The target was a transcription elongation factor GreA/GreB C-terminal domain-containing protein from Gammaproteobacteria.

Target sequence: MYRKKQLREIDRRIRYLVKRLEVVKAVDKKPADQSRIFFGAWVELEDLDAGGIEVYRLVGADEIDIDRGWISVDSPMAKALLKKQEGDEVIVSRPKGETCFEVSRVSYDPF

Starting nanobody, numbered sequentially along the chain: QVQLVETGGGLVQAGGSLRLSCVASGGTDSIFTMGWFRQAPGKERDFVAGILLVDGSTYYQDSVKGRFTISRDNAKNTVYLQMNSLKPEDTAVYYCKARLKRENRYSPPETVWGRGTLVTVSS

Co-folded model of the target and the binder:
Amino acid sequence: MYRKKQLREIDRRIRYLVKRLEVVKAVDKKPADQSRIFFGAWVELEDLDAGGIEVYRLVGADEIDIDRGWISVDSPMAKALLKKQEGDEVIVSRPKGETCFEVSRVSYDPF
Amino acid sequence: QVQLVETGGGLVQAGGSLRLSCVASGGTDSIFTMGWFRQAPGKERDFVAGILLVDGSTYYQDSVKGRFTISRDNAKNTVYLQMNSLKPEDTAVYYCKARLKRENRYSPPETVWGRGTLVTVSS
């Protein structure tokens, strides 16, 4: 009986350690070119038309939070941002016209 | 100042449909996202659906996917929530929310809430 309980505790410990290793790997996987926008980037944009600052983070589906600007890397906005760098213009086209942004900051650390 | 007005709430039988509207006014060019939250009695406000205005992408709580649809009409500065296949557990006050663009990097984020519209789903 206590062997079965020990096996459950060992299994729980293994799952915890595997999960911790996955977190460590994710933190270490920054792109080689951190000046450009890829998965995991924090991006600051200046709206050149209406004014104001928009901040985005390119994330996977499990981390989406649109109020914070954490958008899917597969979203239209993220696709327009990919591979851009500071100083680049980004144009997002919509049926009612275009919005022009300037990339003012790219980072792989939170801001 | 940005203001939000919800309409379209009411009483509906389970399996029925309602369409909520949220009209935004006052400085609407500053709006970053719009969305719907709901609050059942004794509960916290929960996210229901949201739309990122820059690209029109939409996001849903898992419990409403396939049943609810958020959409917008830019010409009227209006966001809609089409609610189909309603269940008694969808009973709540539904709030429209707007998140605003920052004026600069150091500005605090701003949020605007509507006054809410009651949705009651009877069994």
């Amino acid at each position: 009986m206590y062997r079965k309980k020990q096996l459950r505790e060992i299994d729980r410990r293994i799952r915890y350690l595997v999960k911790r290793l996955e977190v460590v790997k994710a933190v270490d996987k920054k792109p080689a070119d951190q000046s450009r926008i890829f998965f995991g980037a924090w991006v600051e944009l200046e709206d050149l038309d209406a004014g104001g600052i928009e901040v985005y983070r390119l994330v996977g589906a499990d981390e989406i939070d649109i109020d914070r600007g954490w958008i899917s890397v597969d979203s239209p906005m993220a696709k327009a941002l990919l591979k851009k760098q500071e100083g680049d213009e980004v144009i997002v086209s919509r049926p009612k016209g275009e919005t022009c942004f300037e990339v003012s900051r790219v980072s792989y650390d939170p801001f | 100042q940005v203001q939000l007005v919800e309409t379209g709430g009411g009483l509906v039988q389970a399996g029925g449909s309602l369409r909520l509207s949220c009209v935004a006014s006052g400085g609407t060019d500053s709006i970053f996202t719009m969305g719907w939250f709901r609050q059942a009695p004794g509960k916290e406000r929960d996210f229901v659906a949201g739309i990122l205005l820059v690209d029109g992408s939409t996001y849903y709580q898992d419990s409403v996917k396939g049943r609810f649809t958020i959409s917008r009409d830019n010409a009227k500065n209006t966001v809609y929530l089409q609610m189909n296949s309603l269940k008694p557990e969808d009973t709540a006050v539904y709030y429209c929310k707007a998140r605003l663009k920052r004026e600069n990097r150091y500005s605090p984020p701003e949020t605007v809430w509507g006054r809410g519209t009651l949705v009651t789903v009877s069994s």

All structures and effects described here are computed predictions, and none has been checked by experiment.

The first round introduced p.Leu53Ala in the binder's CDR2, where the leucine's backbone had hydrogen-bonded to target Arg94. Predicted binding was improved, and this design became the incumbent. Ala53 only grazed Arg94. Elsewhere, binder Arg99 settled against target Asp67, while binder Asp55 lost its close packing with target Met77. The leucine side chain was apparently dispensable, although these contacts do not clearly explain the gain.

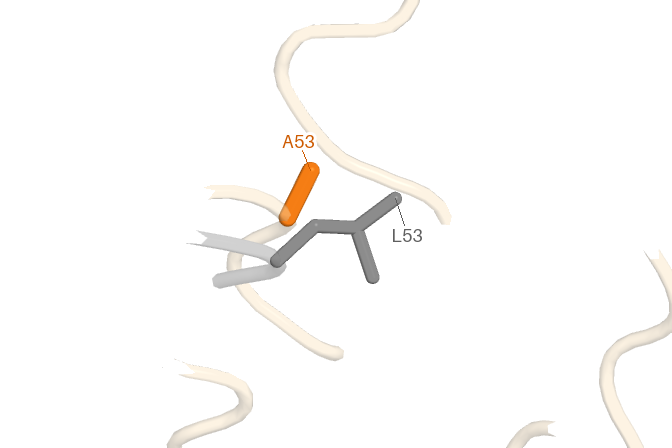
The p.Leu53Ala site, with no target residue near enough to draw; close-ups show the old side chain in gray, the new in orange and any target residues in blue. These views use one predicted model apiece and draw its polar contacts as dashes; the discussion ignores those that don't recur across predictions.

Next came p.Thr111Asp, at a CDR3 position with no persistent contact to the target. The calculation favored it, and it was carried forward alongside Ala53. The aspartate made no lasting contact either, but binder Asp55 regained its packing against target Met77. Any benefit was presumably indirect, perhaps through loop conformation or overall charge.

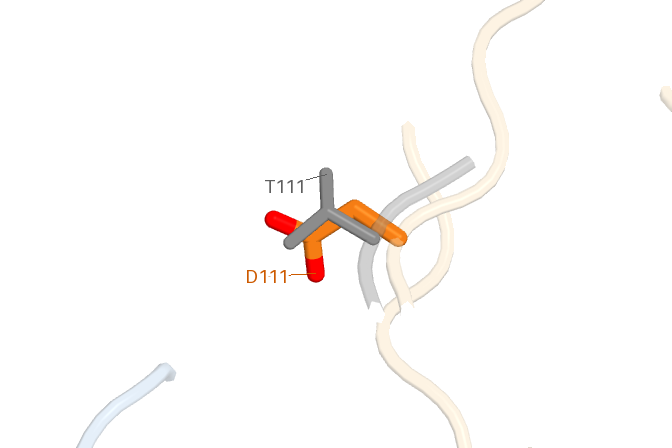
The p.Thr111Asp site, with no target residue close enough to show.

In CDR1, p.Phe32Tyr added a hydroxyl to a ring that lay against target Glu54, Tyr56 and Gly69. This was predicted to destabilize the complex severely. The tyrosine kept those neighbors and even hydrogen-bonded to the backbone of target Val55. In a snug site, that bond may not have repaid the cost of accommodating the hydroxyl and stripping it of water.

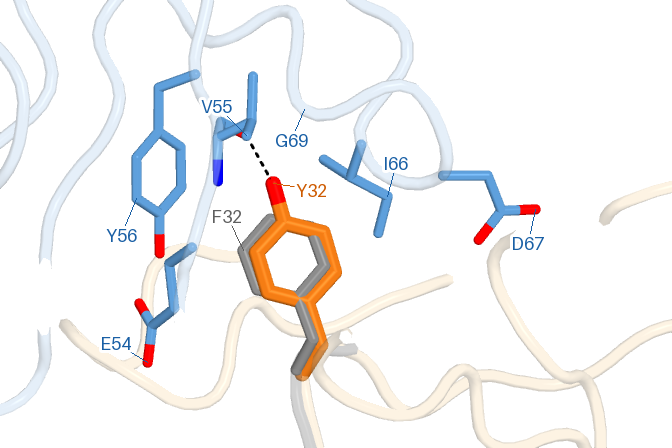
The p.Phe32Tyr substitution with target Glu54, Val55, Tyr56, Ile66, Asp67 and Gly69.

The substitution p.Glu103Asp shortened a CDR3 side chain that only brushed target Ile53. Predicted binding was essentially unchanged, so the incumbent stood. Aspartate made the same glancing contact, and although the like-charged Arg105 residues of binder and target moved apart, no benefit showed. The length of this peripheral acid seemed to matter little.

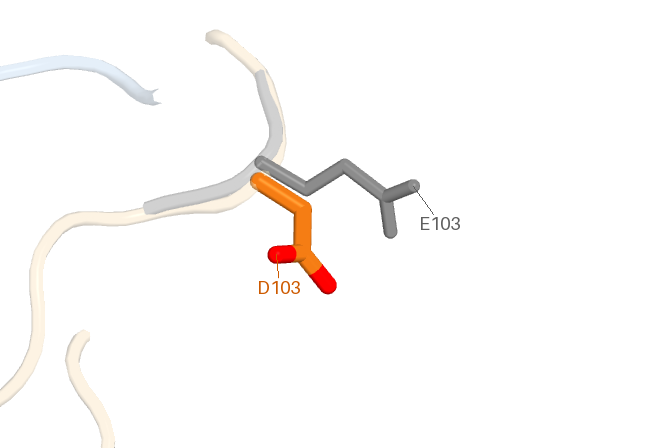
The p.Glu103Asp site, where no target residue is within drawing range.

Nearby in CDR3, p.Lys101Tyr replaced a lysine that formed salt bridges with target Asp47 and Glu54 and also rested against the latter. The change was computed to be highly unfavorable. Tyrosine still leaned on Glu54 and hydrogen-bonded to it, but the salt bridges were gone. A neutral hydroxyl was probably a poor replacement for a positive charge between neighboring carboxylates.

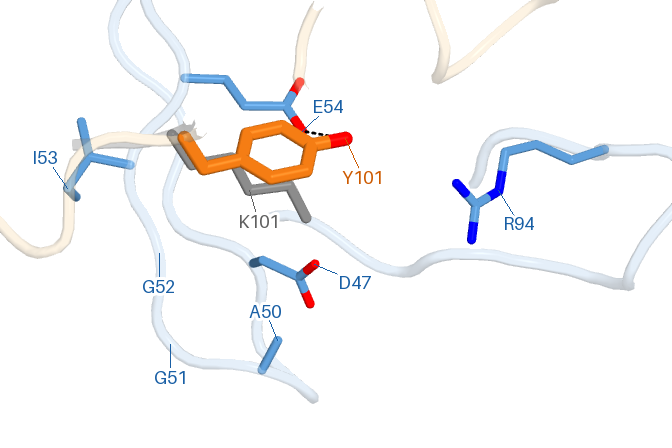
The p.Lys101Tyr substitution with nearby target residues, including Asp47, Glu54 and Arg94.

The following round made p.Leu52Tyr in CDR2, where the leucine sat against target Tyr56. Predicted binding was greatly reduced. The larger ring reached target Tyr56, Ile66, Gly69 and Ile71 and hydrogen-bonded to the backbone of Trp70. However, binder Thr33 lost its hydrogen bond to target Asp67, while binder Phe47 came against target Ile66. The extra bulk may have pushed the surrounding interface out of register despite the added contacts.

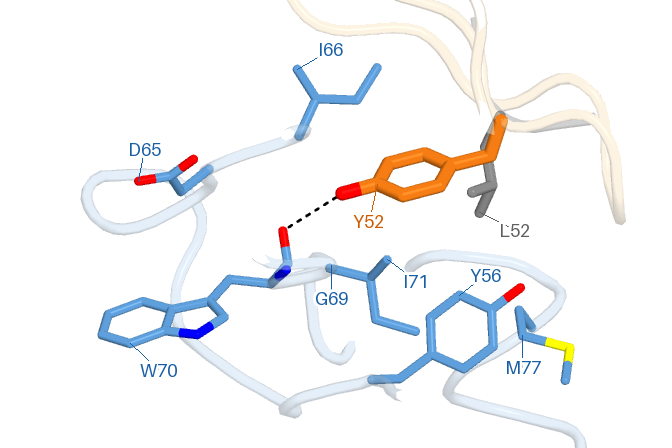
The p.Leu52Tyr substitution among target residues including Tyr56, Ile66, Gly69, Trp70 and Ile71.

With p.Ile51Val, a CDR2 residue that scarcely met target Ile66 was trimmed by a carbon. The calculation was indifferent, and isoleucine stayed. Valine was just as marginal to the interface, and its similar β-branched shape probably served the nanobody's own structure equally well.

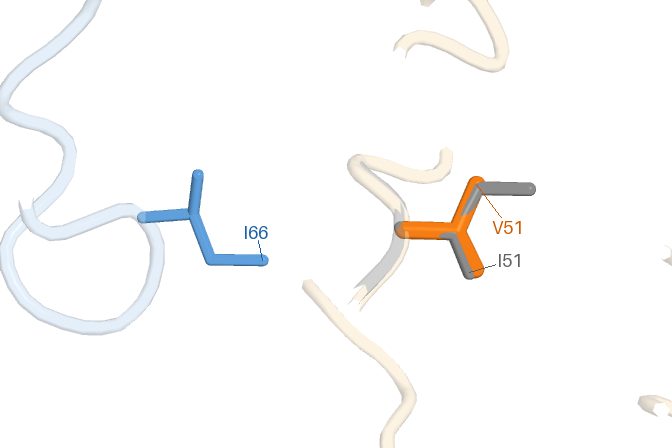
The p.Ile51Val substitution beside target Ile66.

The binder's CDR3 Arg105 lay against target Glu44 and formed a salt bridge with it, but was also close to the target's own Arg105. Here p.Arg105Tyr was disfavored by the calculation. The tyrosine touched target Arg15, Glu44 and Phe111 and hydrogen-bonded to target Arg105. Losing the salt bridge apparently cost more than was gained from new packing and relief of the repulsion.

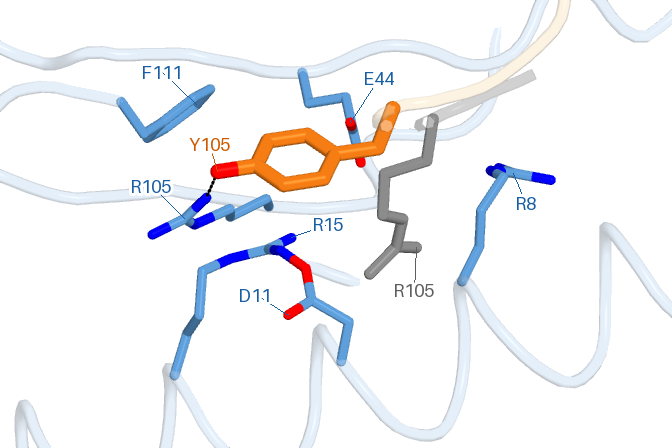
The p.Arg105Tyr substitution, with the old binder laid onto the new pose, near target residues including Arg15, Glu44, Arg105 and Phe111.

Back in CDR2, p.Tyr59Ile removed an aromatic ring that rested on target Ile64 and Ile66. The predicted effect was neutral, and the substitution was not kept. Isoleucine covered the same hydrophobic residues, which suggested that this patch did not require a ring.

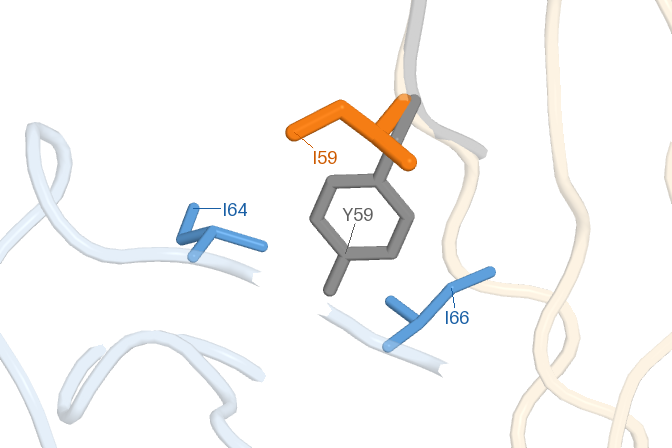
The p.Tyr59Ile substitution with target Ile64 and Ile66, the old binder superposed on the new pose.

The next round, p.Arg105Phe, again replaced the binder arginine that paired with target Glu44. It was expected to hurt binding. Phenylalanine lay against target Glu44 and Phe111 with no polar bond to either. Since the ring fared poorly with or without a hydroxyl, the missing positive charge was the likeliest common cause.

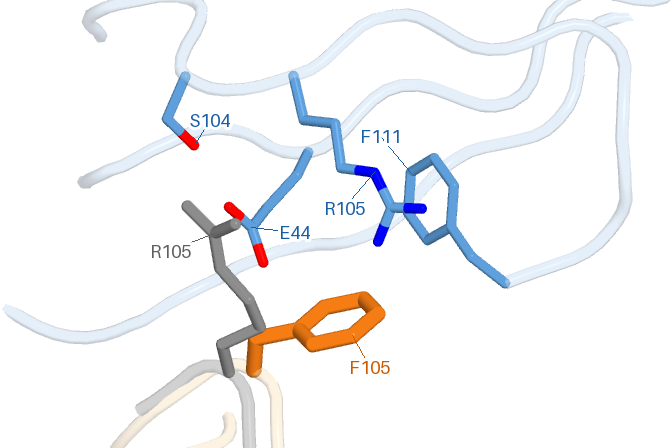
The p.Arg105Phe substitution with target Glu44, Ser104, Arg105 and Phe111.

In CDR1, p.Phe32Leu put an aliphatic side chain in place of the ring contacting target Glu54, Tyr56 and Gly69. The calculation strongly disfavored it. Leucine kept Glu54 and Tyr56 but fell short of Gly69. Binder Thr33 also lost its hydrogen bond to target Asp67, and binder Phe47 met target Ile66. Underfilling the site seemed to disturb the neighboring contacts as well.

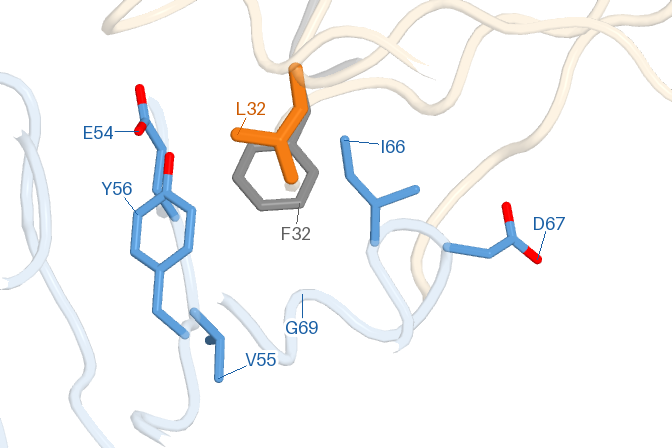
The p.Phe32Leu substitution with target Glu54, Val55, Tyr56, Ile66, Asp67 and Gly69.

The isomeric substitution p.Leu52Ile moved the branch point of the binder side chain adjoining target Tyr56. Predicted binding was reduced. Isoleucine gave up Tyr56 for target Ile66 and Ile71, and binder Phe47 again approached Ile66. Taken with the tyrosine result, this suggested that the site was sensitive to shape as well as volume.

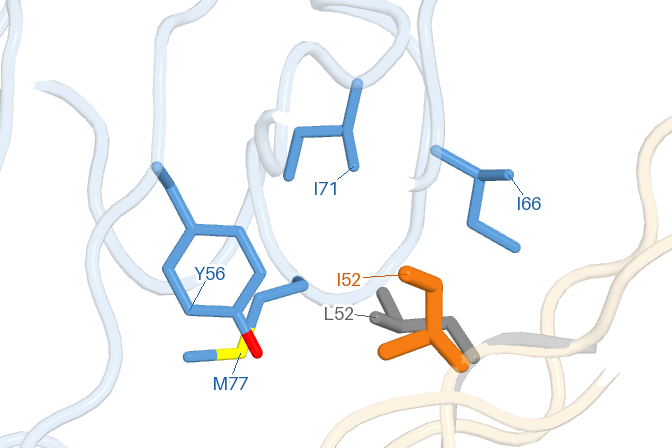
The p.Leu52Ile substitution with target Tyr56, Ile66, Ile71 and Met77.

Then p.Tyr59Glu placed an acid where the binder's tyrosine covered target Ile64 and Ile66. It was predicted to stabilize the complex and joined Ala53 and Asp111 in the incumbent. Glutamate preserved contact with both isoleucines and added a hydrogen bond to the backbone of Ile66, despite lying near the like charge of target Asp65. Binder Leu52 now reached Ile66 too, and the Arg105 side chains of binder and target came into contact. Because isoleucine at position 59 had kept the packing without any gain, the backbone hydrogen bond was a plausible source of the advantage.

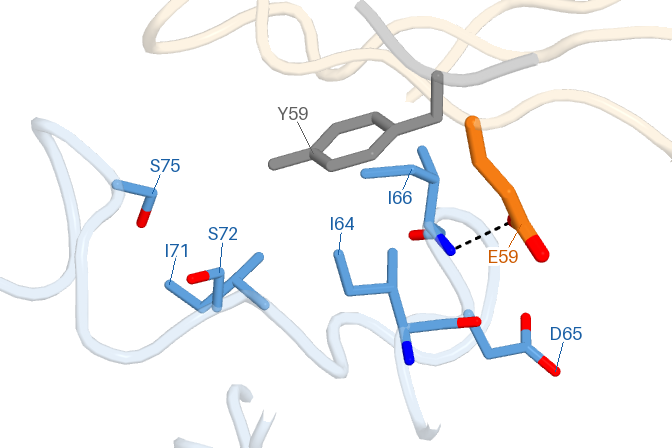
The p.Tyr59Glu substitution with target residues including Ile64, Asp65 and Ile66.

On this background, p.Asp55Ser altered a CDR2 residue that nestled against target Pro76 and Met77 and hydrogen-bonded to the Met77 backbone. The result was computed to be unfavorable. Serine retained only a faint contact with Met77, which binder Val54 also let go, and a new backbone hydrogen bond between binder Arg105 and target Glu44 did not compensate. Pro76 and Met77 lie in a helix, and serine was probably too short to hold it as the carboxylate had.

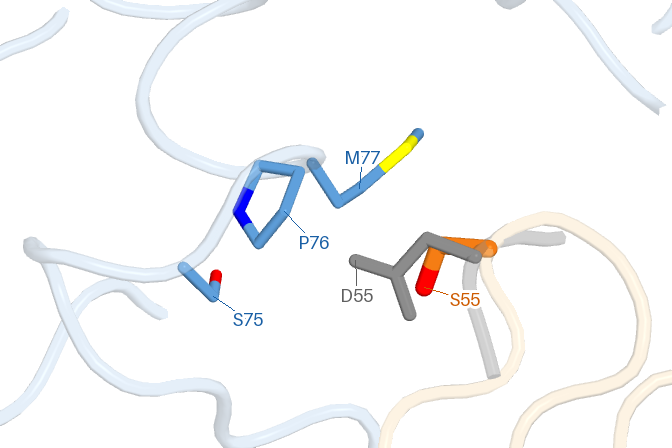
The p.Asp55Ser substitution with target Ser75, Pro76 and Met77.

The substitution p.Gly50Thr added a side chain at a CDR2 position that hardly reached target Ile66. Predicted binding stayed about level, and glycine was retained. Threonine did make firm contact with Ile66, so there seemed to be room for a small residue but little reward for filling it.

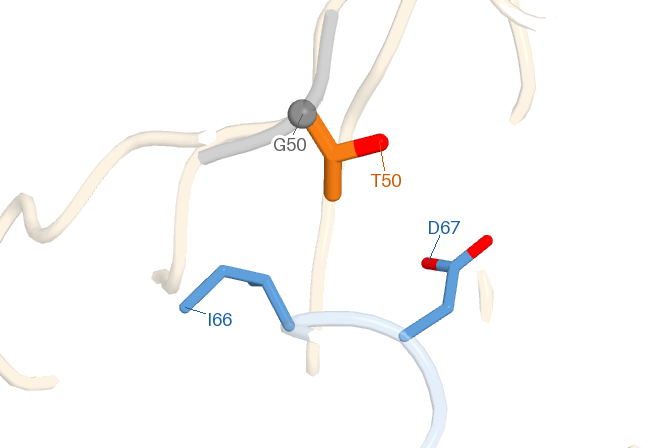
The p.Gly50Thr substitution with target Ile66 and Asp67.

With Glu59 now present, p.Ile51Val was tried again at the binder position that skimmed target Ile66. Once more, predicted binding was effectively unchanged and the incumbent remained. Valine kept the slight contact, while framework Asn74 drew away from target Lys96 at no evident cost.

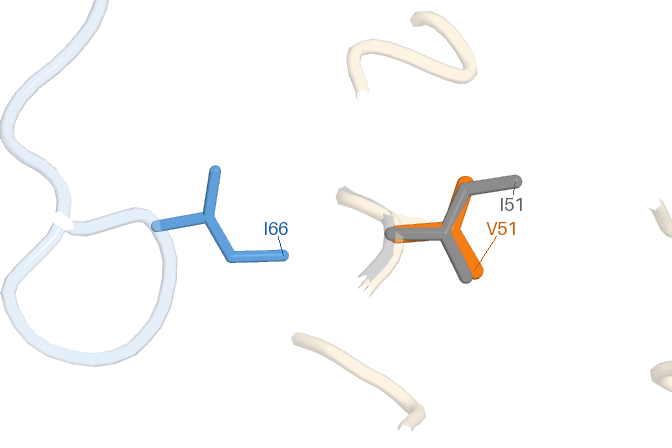
The repeated p.Ile51Val substitution next to target Ile66.

Another round made p.Phe32Ile, exchanging the binder ring that spanned target Glu54, Tyr56 and Gly69 for a β-branched side chain. This was predicted to destabilize the complex. Isoleucine held only Glu54, and target Asp67 lost both its hydrogen bond with binder Thr33 and its packing with binder Arg99. Binder Lys101 moved against target Asp47 and the opposing Arg105 residues separated, but that was not enough. Hydrophobicity alone apparently could not replace the ring's reach and flat face.

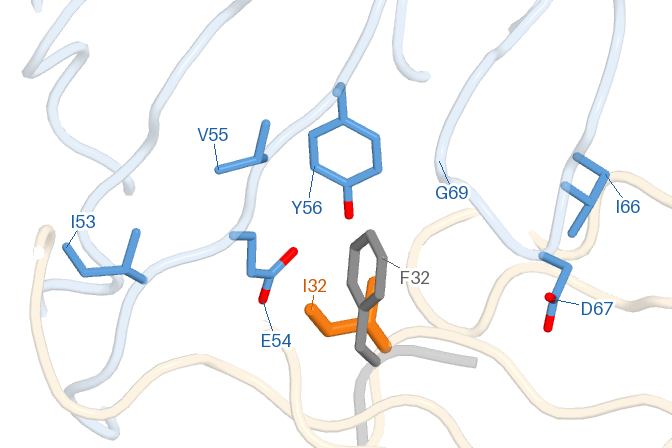
The p.Phe32Ile substitution with target residues including Glu54, Tyr56, Asp67 and Gly69.

The Glu59 incumbent also received p.Phe32Leu, at the same site against target Glu54, Tyr56 and Gly69. It was expected to hurt, though by a smaller margin than on the earlier background. Leucine again missed Gly69, binder Thr33 and Arg99 lost the same contacts with target Asp67, and binder Asn74 left target Lys96. The recurring loss of the Thr33 bond suggested that the ring helped to position CDR1.

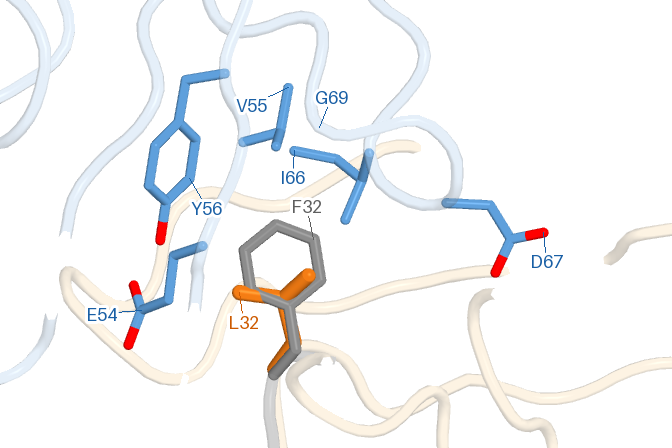
The repeated p.Phe32Leu substitution with target Glu54, Val55, Tyr56, Ile66, Asp67 and Gly69.

In CDR2, p.Val54Ile enlarged a side chain seated against target Met77, Val92 and Phe101. The calculation showed no clear preference, so valine stayed. Isoleucine kept those partners and extended to target Arg94 and Thr99. The valine probably already supplied the useful hydrophobic burial, leaving the extra carbon to meet more polar surroundings.

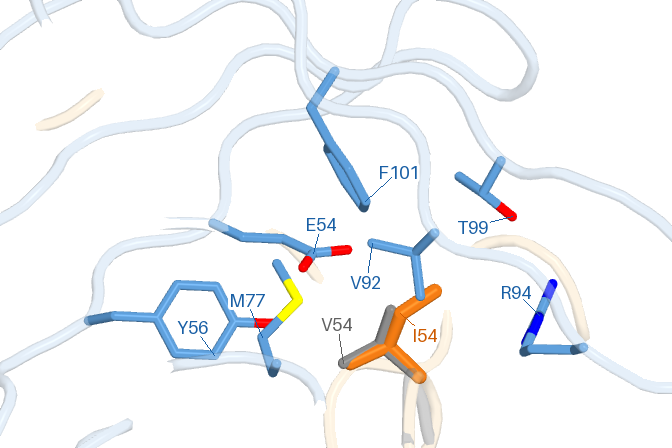
The p.Val54Ile substitution with target residues including Met77, Val92, Arg94, Thr99 and Phe101.

The best design overall carried p.Leu53Ala, p.Tyr59Glu and p.Thr111Asp. Its predicted binding was greatly improved over the starting nanobody, and its interface was modelled with confidence.

Final sequence: QVQLVETGGGLVQAGGSLRLSCVASGGTDSIFTMGWFRQAPGKERDFVAGILAVDGSTEYQDSVKGRFTISRDNAKNTVYLQMNSLKPEDTAVYYCKARLKRENRYSPPEDVWGRGTLVTVSS

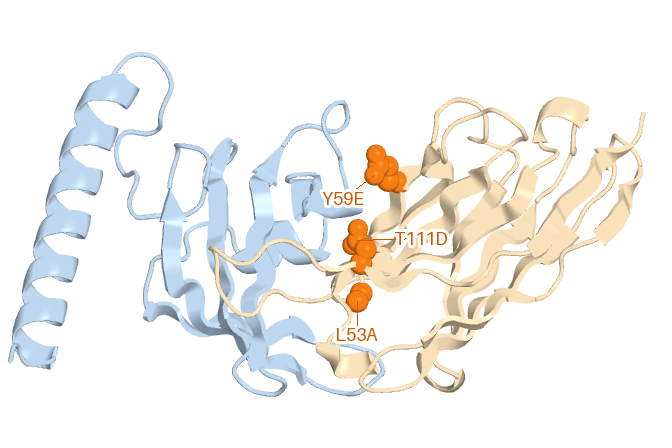
The whole final complex, with the target in pale blue, the binder in pale orange and the side chains that differ from the start as orange spheres.

The predictions favored a closely fitted hydrophobic center. Binder position 32 needed phenylalanine against target Glu54, Tyr56 and Gly69, and position 52 needed leucine against Tyr56 and Ile66. Valine or isoleucine at binder position 54 suited the patch formed by target Met77, Val92 and Phe101.

Around that center, the calculation favored positive charges facing the target's acids, with Lys101 at target Asp47 and Glu54, and Arg105 at target Glu44. It also favored carboxylates able to reach the target's backbone, with Asp55 at Met77 and Glu59 at Ile66. Binder Thr33, Lys97 and Arg99 converged on target Asp67, and binder Arg102 paired backbones with target Ile53, though none of these was varied. Alanine at binder position 53 and aspartate at 111 were preferred for unclear reasons, while the small changes at 50, 51 and 103 made little difference.

The predictions argued against adding a hydroxyl to Phe32 or making it aliphatic, enlarging or rebranching Leu52, shortening Asp55, and trading the binder's salt bridges for aromatic rings. Extra contacts alone were a poor guide, and the favored design kept the fit and charge pairing intact while adding a well-placed hydrogen bond to the target's backbone.